Client: The target is a UDP N-acetylglucosamine O-acyltransferase C-terminal domain-containing protein from flowering plants (Mesangiospermae), possibly just one domain of it. The site spans several strands and loops.

The target sequence is: MRALVKVGGKRLSSALSSLSSPYIRRFCSSLNSGSVHPSANVHPNAVLGQGVSIGPFCTVGSSAKVGNGCRLYPGSHIFGNTEVGERCVLLTGAIVGDDLPGRTVLGCDNVIGHHAVVGVKCQDLKYKSGDECFLDVGDNNDIREHTSIHRSSKSSDITAIGNNNLIMGSCHIAHDCKIGNNIIFANNTLLAGHVVVEIRSLRKAYQKIFMPADENSGDFEERISHVELHAELAHIPAVRSMVQSIRDSFEGKRRGICKFRHWNGS

The starting binder, a 118-residue nanobody, is: EVQLVESGGGLVQPGGSLRLSCTASGMISDFFSWGWYRQAPGNQRELAATIYDGGPTYYADSVKGRFTISRDKNTVYLQMNSLKPEDTAVYYCHLRRIYNKLFVSSYWGQGTQVTVSS

The predicted pose of the binder on its target:
Amino acid sequence: MRALVKVGGKRLSSALSSLSSPYIRRFCSSLNSGSVHPSANVHPNAVLGQGVSIGPFCTVGSSAKVGNGCRLYPGSHIFGNTEVGERCVLLTGAIVGDDLPGRTVLGCDNVIGHHAVVGVKCQDLKYKSGDECFLDVGDNNDIREHTSIHRSSKSSDITAIGNNNLIMGSCHIAHDCKIGNNIIFANNTLLAGHVVVEIRSLRKAYQKIFMPADENSGDFEERISHVELHAELAHIPAVRSMVQSIRDSFEGKRRGICKFRHWNGS
Amino acid sequence: EVQLVESGGGLVQPGGSLRLSCTASGMISDFFSWGWYRQAPGNQRELAATIYDGGPTYYADSVKGRFTISRDKNTVYLQMNSLKPEDTAVYYCHLRRIYNKLFVSSYWGQGTQVTVSS
Repeated sequence: MRALVKVGGKRLSSALSSLSSPYIRRFCSSLNSGSVHPSANVHPNAVLGQGVSIGPFCTVGSSAKVGNGCRLYPGSHIFGNTEVGERCVLLTGAIVGDDLPGRTVLGCDNVIGHHAVVGVKCQDLKYKSGDECFLDVGDNNDIREHTSIHRSSKSSDITAIGNNNLIMGSCHIAHDCKIGNNIIFANNTLLAGHVVVEIRSLRKAYQKIFMPADENSGDFEERISHVELHAELAHIPAVRSMVQSIRDSFEGKRRGICKFRHWNGS
Repeated sequence: EVQLVESGGGLVQPGGSLRLSCTASGMISDFFSWGWYRQAPGNQRELAATIYDGGPTYYADSVKGRFTISRDKNTVYLQMNSLKPEDTAVYYCHLRRIYNKLFVSSYWGQGTQVTVSS
């Protein structure tokens, strides 16, 4: 068994010092060099980036894509159609993804704490076996020990977590929650399904573009322009990103999108 | 609005093959998932096979090894081999987009009947 990671990354040094084992220090060093431990079960079809280190007793499934510089600590697992961005850390016992139909996406620089479970099937009794369900997690999130984050309950919805969040130990984020950026969840915060935290401006922008209140709201292009020029909304990065995505759908050979939609963020 | 046009359904004997196709109106440069659901009489619609952006595929256990999904530009195909009576269903093409990682849009075809009987 190899390996210690010698890390410029501050998050790992705290976990390493708490264990104090020479085995853990040697394992961490090996992770910096990008290696797959012989006791890991990495499917040949898994896509591993450069410098990825995978400790003993890990599982990486056939549909997994692991970004450059990721570190999987002993006994962590990636299941199903799961994409993990660059420089993510899965601590001992962490589970990301599910073999059921759907997709789990994590951005870059996330830390998945000990025995956290991220991107598994929801607990909603209305979930139908075989439905595609989804989780999207942005960048720079610290998801602490024993936290559970579930996929959506239906293929028409998604559980979403933005960037730079601290989700303290033993939290639960249920199906179809929408979590914004720069949020701190205290220990044992339990969210029921469909909870929305600090994404109100993005929802407001979407409604103005796709769900006009009356006939005097203007045509589709006018509604997009109103959001781009809106005093409060125009400066919000998430709103600008959404608007850019909408406008990109009309460039070149790309097809336009439906100009009216019902809001499904329940 | 994305319109999906399906073709290739029909009547076939057990052990036979069919190839379904689903063509999207205009050029599809991005999607989250694109694939096939099926619905037998009296049953709920279920996922049969799909392609996700980036290339991963999924197959239901009941069709794994017999069905192959593929994509060429604006068309997704479902090659169905070794067909069984249990594969009898209306097959629906489905395309999904997700905007800003939050808003799911689903597009469905009209359905094409596949019947497997002696």

Consultant: All structures and outcomes here are computed rather than measured, so each verdict reflects how a predictive model judges the interface. Numbering runs sequentially along each chain, with no antibody scheme. Every replacement is in the binder, and each design is built on and compared with the best so far, the incumbent.

Client: What does Phe32Gly in CDR1 do?

Consultant: The starting nanobody cannot be placed reliably, so Phe32 has no assignable partners. The design ranks better and becomes the incumbent. Gly32 makes no consistent target contact, so contacts don't explain the gain; losing the ring may let the loop settle differently.

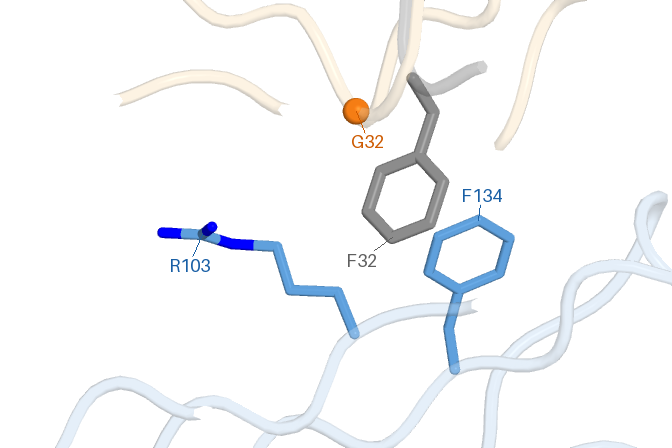
Phe32Gly is shown with the old side chain gray, the new residue orange, and target Arg103 and Phe134 blue. Throughout, dashed lines are the polar contacts of just the one model drawn; the discussion ignores those that don't recur across predictions.

Client: And Leu102Phe in CDR3?

Consultant: Leu102 grazes target Ile158, Ala160, Lys178 and Leu202. The replacement is predicted to be neutral, so leucine stays. The ring rests against target Ala160, Lys178 and Ile199, but binder Ile98 leaves target Ile158, perhaps offsetting the added packing.

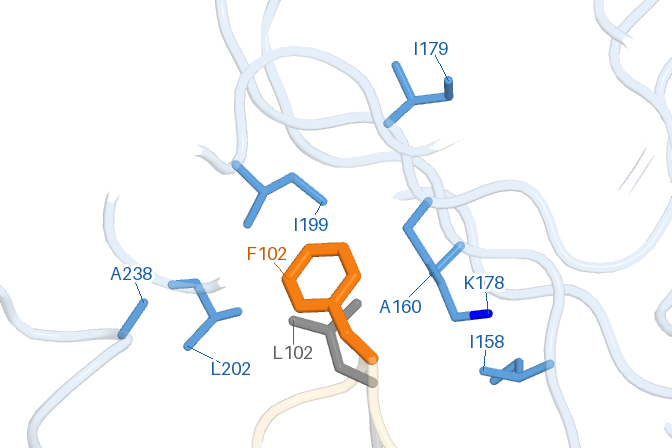
Leu102Phe is shown with target Ile158, Ala160, Lys178 and Ile199.

Client: What about Tyr58Trp in CDR2?

Consultant: Tyr58 lies against target Pro101. Tryptophan is predicted to be tolerated, without displacing the incumbent. It covers the same proline, plausibly because either aromatic face suits that nonpolar ring.

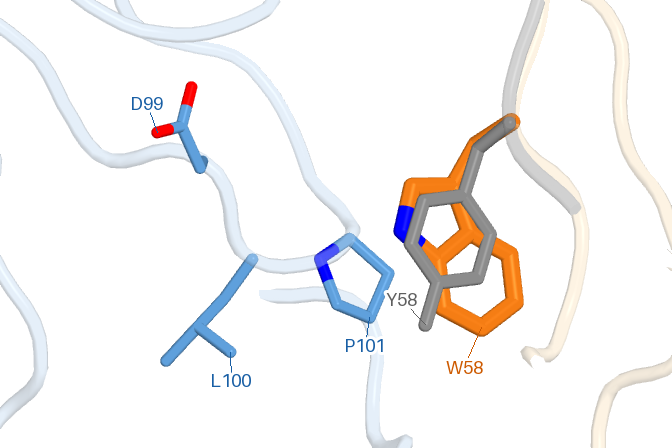
Tyr58Trp appears beside target Asp99, Leu100 and Pro101.

Client: How does Tyr58Phe/Asn100Pro fare?

Consultant: Tyr58 meets target Pro101, while Asn100 in CDR3 rests on target Ala238 and Ser241. The pair ranks worse and is dropped. No dependable binding mode emerges. Proline may constrain CDR3 awkwardly, or the tyrosine hydroxyl may matter; this design cannot separate the two.

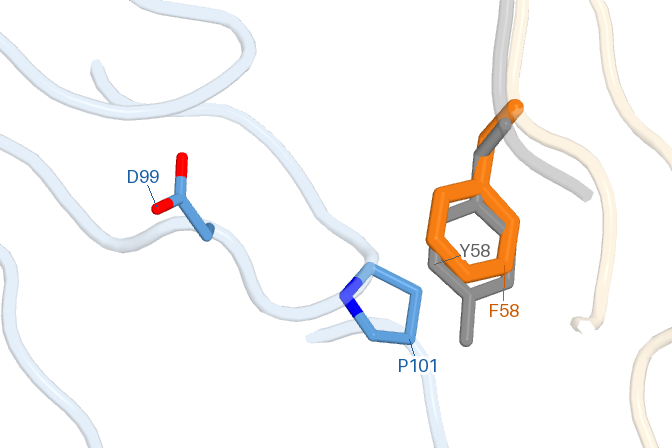
Tyr58Phe is drawn with target Asp99 and Pro101.

Client: What happens with Tyr52Gly in CDR2?

Consultant: Tyr52 sits against target Asn81, Gly102 and Glu132, hydrogen bonding to that glutamate and the glycine's backbone. Predicted affinity falls sharply, so tyrosine stays. The nanobody's placement becomes uncertain, probably because glycine supplies neither the ring's surface nor its polar tip.

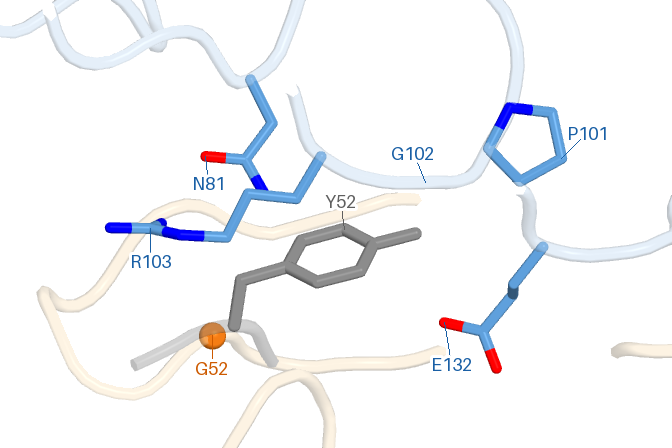
Tyr52Gly is overlaid on the earlier pose near target Asn81, Gly102 and Glu132.

Client: And Leu102Ser?

Consultant: Leu102 has only its glancing contacts around target Ala160. The design ranks about level, leaving the incumbent in place. The binder shifts, and serine brushes target Ile158, Ala160 and Lys178. Leucine's hydrophobic bulk apparently contributes little here.

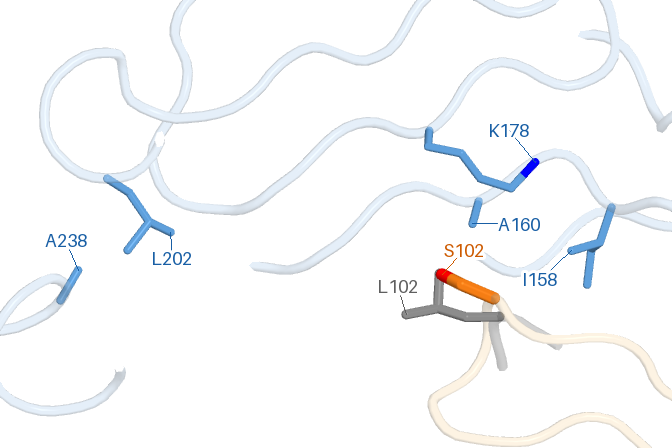
Leu102Ser appears with target Ile158, Ala160, Lys178 and Leu202.

Client: What comes of Tyr52Leu/Pro56Glu, both in CDR2?

Consultant: Tyr52 hydrogen bonds to target Gly102 and Glu132, and Pro56 leans on target Asn81. The pair is predicted to be severely damaging and is discarded. The complex has no reliable arrangement. Leucine, like glycine, lacks tyrosine's hydrogen-bonding group, though the new glutamate may share the blame.

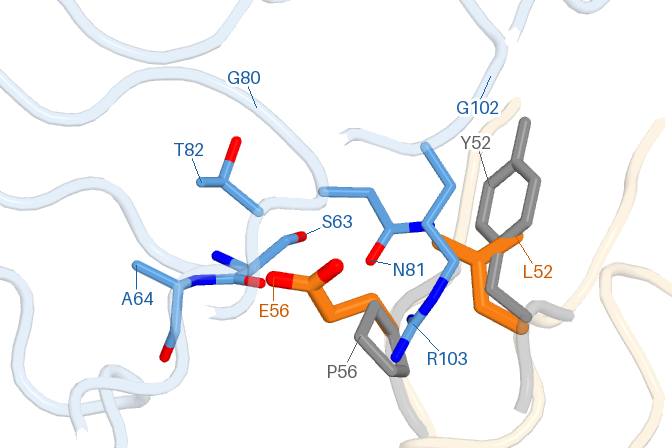
Tyr52Leu/Pro56Glu is overlaid on the earlier pose near target Ser63, Asn81 and Gly102.

Client: How about Leu102Tyr?

Consultant: Leu102 still skims target Ile158, Ala160, Lys178 and Leu202. Predicted affinity rises, making this the incumbent. Tyr102 packs against target Ala160, Lys178 and Ile199 and hydrogen bonds to the backbone of target Ile179. Binder Lys101 gains a hydrogen bond to the target's Ile161 backbone, while binder Ile98 leaves target Ile158. Phenylalanine packs similarly without benefit, so the hydroxyl probably makes the difference.

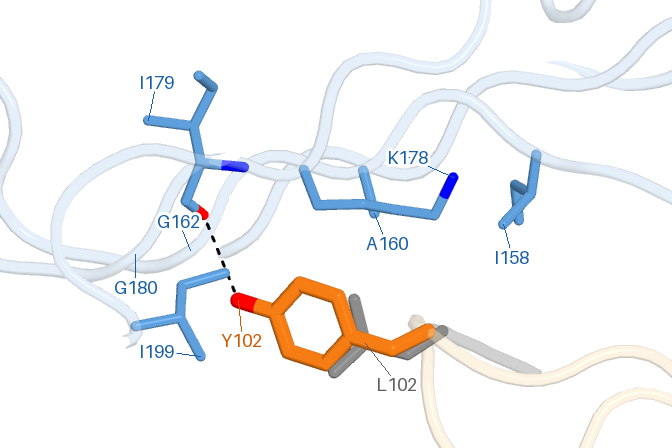
Leu102Tyr is shown with target Ala160, Lys178, Ile179 and Ile199.

Client: What does Phe103Gly do, next door in CDR3?

Consultant: Phe103 rests on target Leu202. This design ranks far worse and is set aside. The binder no longer docks convincingly, which could reflect lost hydrophobic contact or a loop made too flexible.

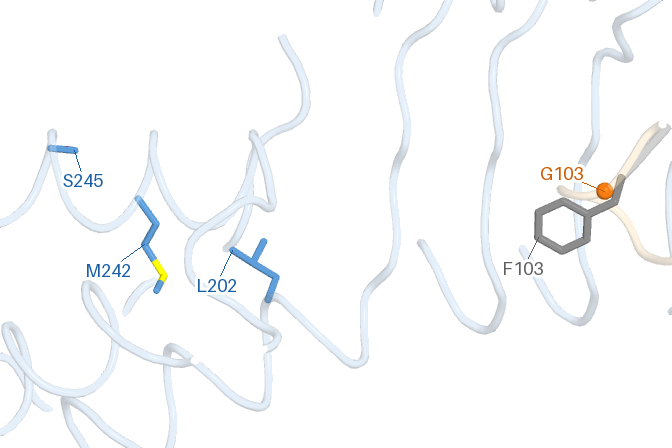
Phe103Gly appears with target Leu202, Met242 and Ser245.

Client: And Ser33Arg/Asn100Ile?

Consultant: Ser33 in CDR1 lightly contacts target Glu132 and Phe134, and Asn100 now grazes target Ser241 and Met242. The pair is predicted to be strongly deleterious and is not kept. No trustworthy placement remains. Arginine might complement the glutamate's charge yet be too bulky there, but isoleucine's effect cannot be separated out.

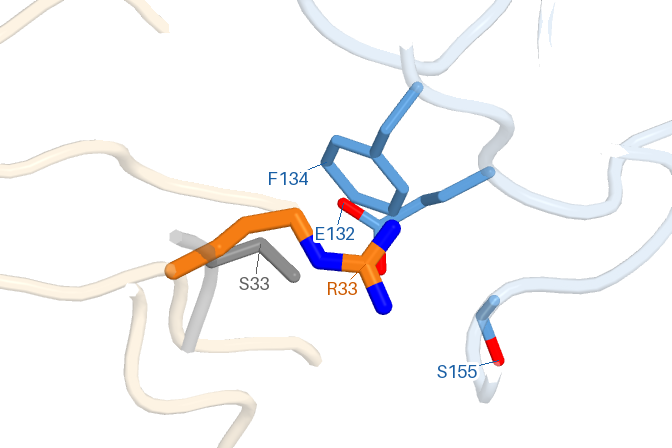
Ser33Arg is overlaid on the earlier pose near target Glu132, Phe134 and Ser155.

Client: What about Tyr58Glu?

Consultant: Tyr58 still covers target Pro101. Predicted affinity falls steeply, and the incumbent stands. The binding mode becomes unclear. Since tryptophan is tolerated, the likely problem is trading an aromatic face for a charged group beside a nonpolar ring.

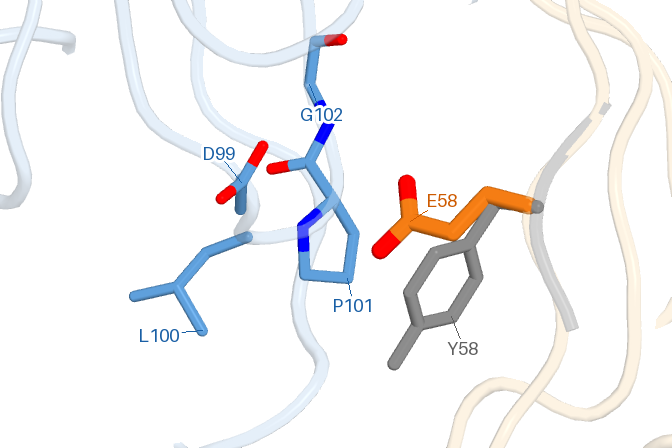
Tyr58Glu is overlaid on the earlier pose near target Asp99, Leu100 and Pro101.

Client: How does Pro56Asn fare?

Consultant: In this incumbent, Pro56 only just reaches target Asn81. The replacement is predicted to be advantageous and is carried forward. Asn56 nestles against target Ser63 and Asn81, hydrogen bonding to the former's backbone and to the latter. The backbone of binder Gly54 also gains a hydrogen bond to target Lys65. An amide can both donate and accept hydrogen bonds, which likely suits this polar patch.

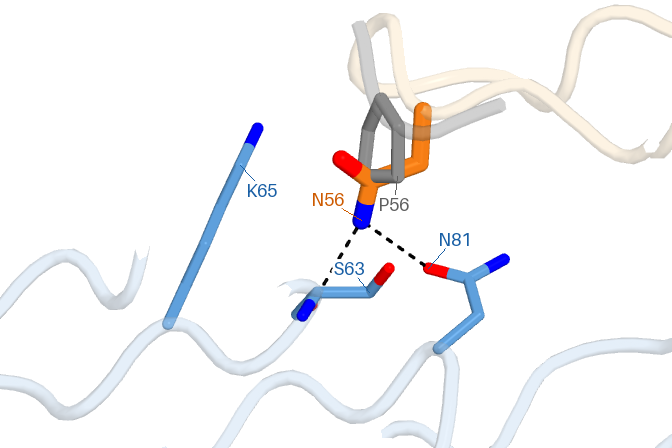
Pro56Asn is drawn with target Ser63, Lys65 and Asn81.

Client: What happens with Ile98Arg/Lys101Arg in CDR3?

Consultant: Ile98 is by now back against target Ile158, while Lys101 contacts target Ala160 and forms a salt bridge with target Asp136. The pair is predicted to be beneficial and becomes the incumbent. Both arginines form salt bridges with that aspartate. Arg101 also lies along target Ala160 and Gly162 and hydrogen bonds to the target's Ile161 backbone.

Elsewhere, binder Asp53 gains a salt bridge with target Arg103, binder Tyr102 settles against target Ile179, and binder Ser106 takes over from Val104 on target Ser156. Arginine's broad, positively charged tip probably suits the acid and nearby backbone, though neither replacement can be credited alone.

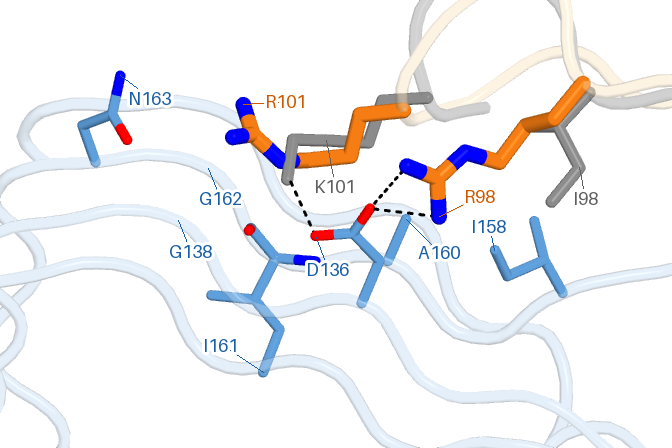
Ile98Arg/Lys101Arg appears with target Asp136, Ile158, Ala160, Ile161 and Gly162.

Client: And Phe103Trp?

Consultant: Phe103 now has no persistent target partner. The replacement is predicted to be neutral, so phenylalanine stays. Tryptophan finds no partner either. Taken with the glycine result, this suggests that a bulky residue here may support the loop's shape.

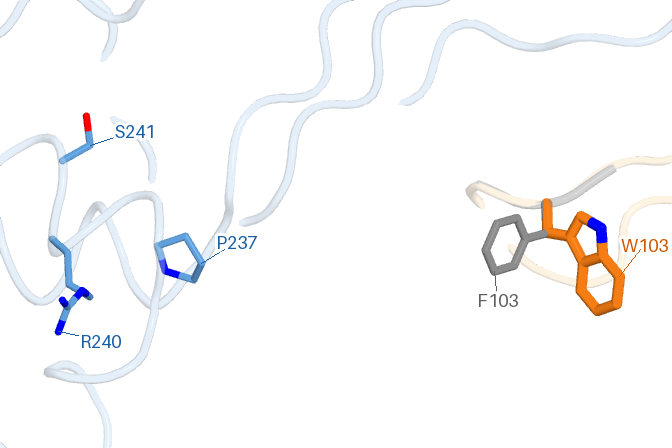
Phe103Trp is shown with target Pro237, Arg240 and Ser241.

Client: What comes of Tyr58Trp/Arg101Gln?

Consultant: Tyr58 sits on target Pro101, and Arg101 engages target Asp136 and the stretch from Ala160 to Gly162. The design ranks far worse and is rejected. Trp58 keeps the proline contact, but Gln101 merely brushes target Ala160 and Lys178. The binder shifts, its Asp53 losing target Arg103 and its Tyr102 losing target Ile179. Tyr58Trp alone is tolerated in an earlier incumbent, so losing arginine's charge and reach is the likelier cause.

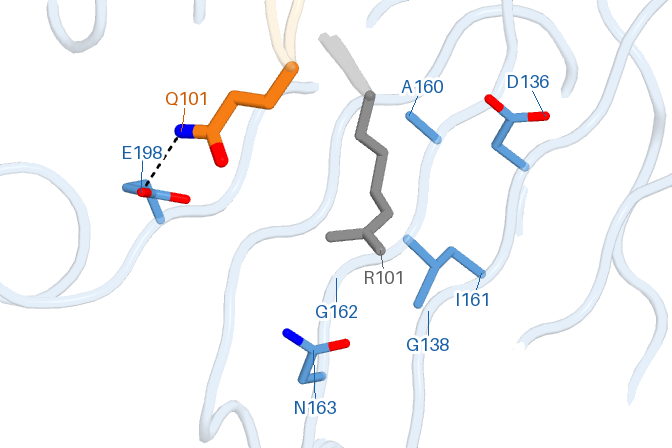
Arg101Gln is drawn with target Asp136, Ala160, Ile161 and Gly162.

Client: Which design is best overall?

Consultant: The one carrying Phe32Gly/Pro56Asn/Ile98Arg/Lys101Arg/Leu102Tyr. It ranks far better than the start and has a confidently predicted interface.

Its sequence is: EVQLVESGGGLVQPGGSLRLSCTASGMISDFGSWGWYRQAPGNQRELAATIYDGGNTYYADSVKGRFTISRDKNTVYLQMNSLKPEDTAVYYCHLRRRYNRYFVSSYWGQGTQVTVSS

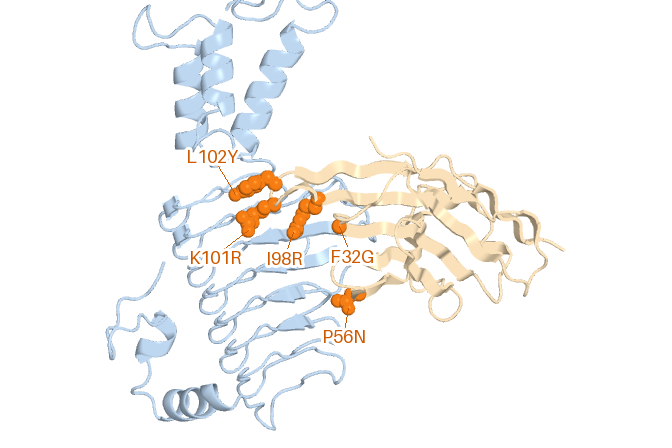
The whole complex shows the target pale blue and the binder pale orange, with side chains that differ from the start as orange spheres.

Client: So what does this target want from a binder?

Consultant: In CDR3, the predictions favor arginines at 98 and 101 around target Asp136, and a tyrosine at 102 that both packs and hydrogen bonds to the target backbone. In CDR2, they favor Tyr52 against target Gly102 and Glu132, an amide at 56 for target Ser63 and Asn81, and an aromatic ring at 58 over target Pro101. Glycine is preferred to phenylalanine at binder position 32, for reasons the contacts leave open.

The modelled interface also draws on binder Ser33 and framework Tyr37 and Leu47 around target Glu132, binder Asp53 opposite target Arg103, and binder Arg96, Val104 and Ser106 along the target loop from Ser155 to Ile158. No design tests these individually.

The predictions argue against glycine at binder positions 52 or 103, glutamate at 58 and, probably, losing the positive charge at 101. Arg33, Leu52, Glu56, Phe58, Pro100 and Ile100 in the binder are suspect only as members of losing pairs. Overall, extra bulk alone brings no predicted gain, whereas side chains that combine packing with a matched hydrogen bond or charge are favored.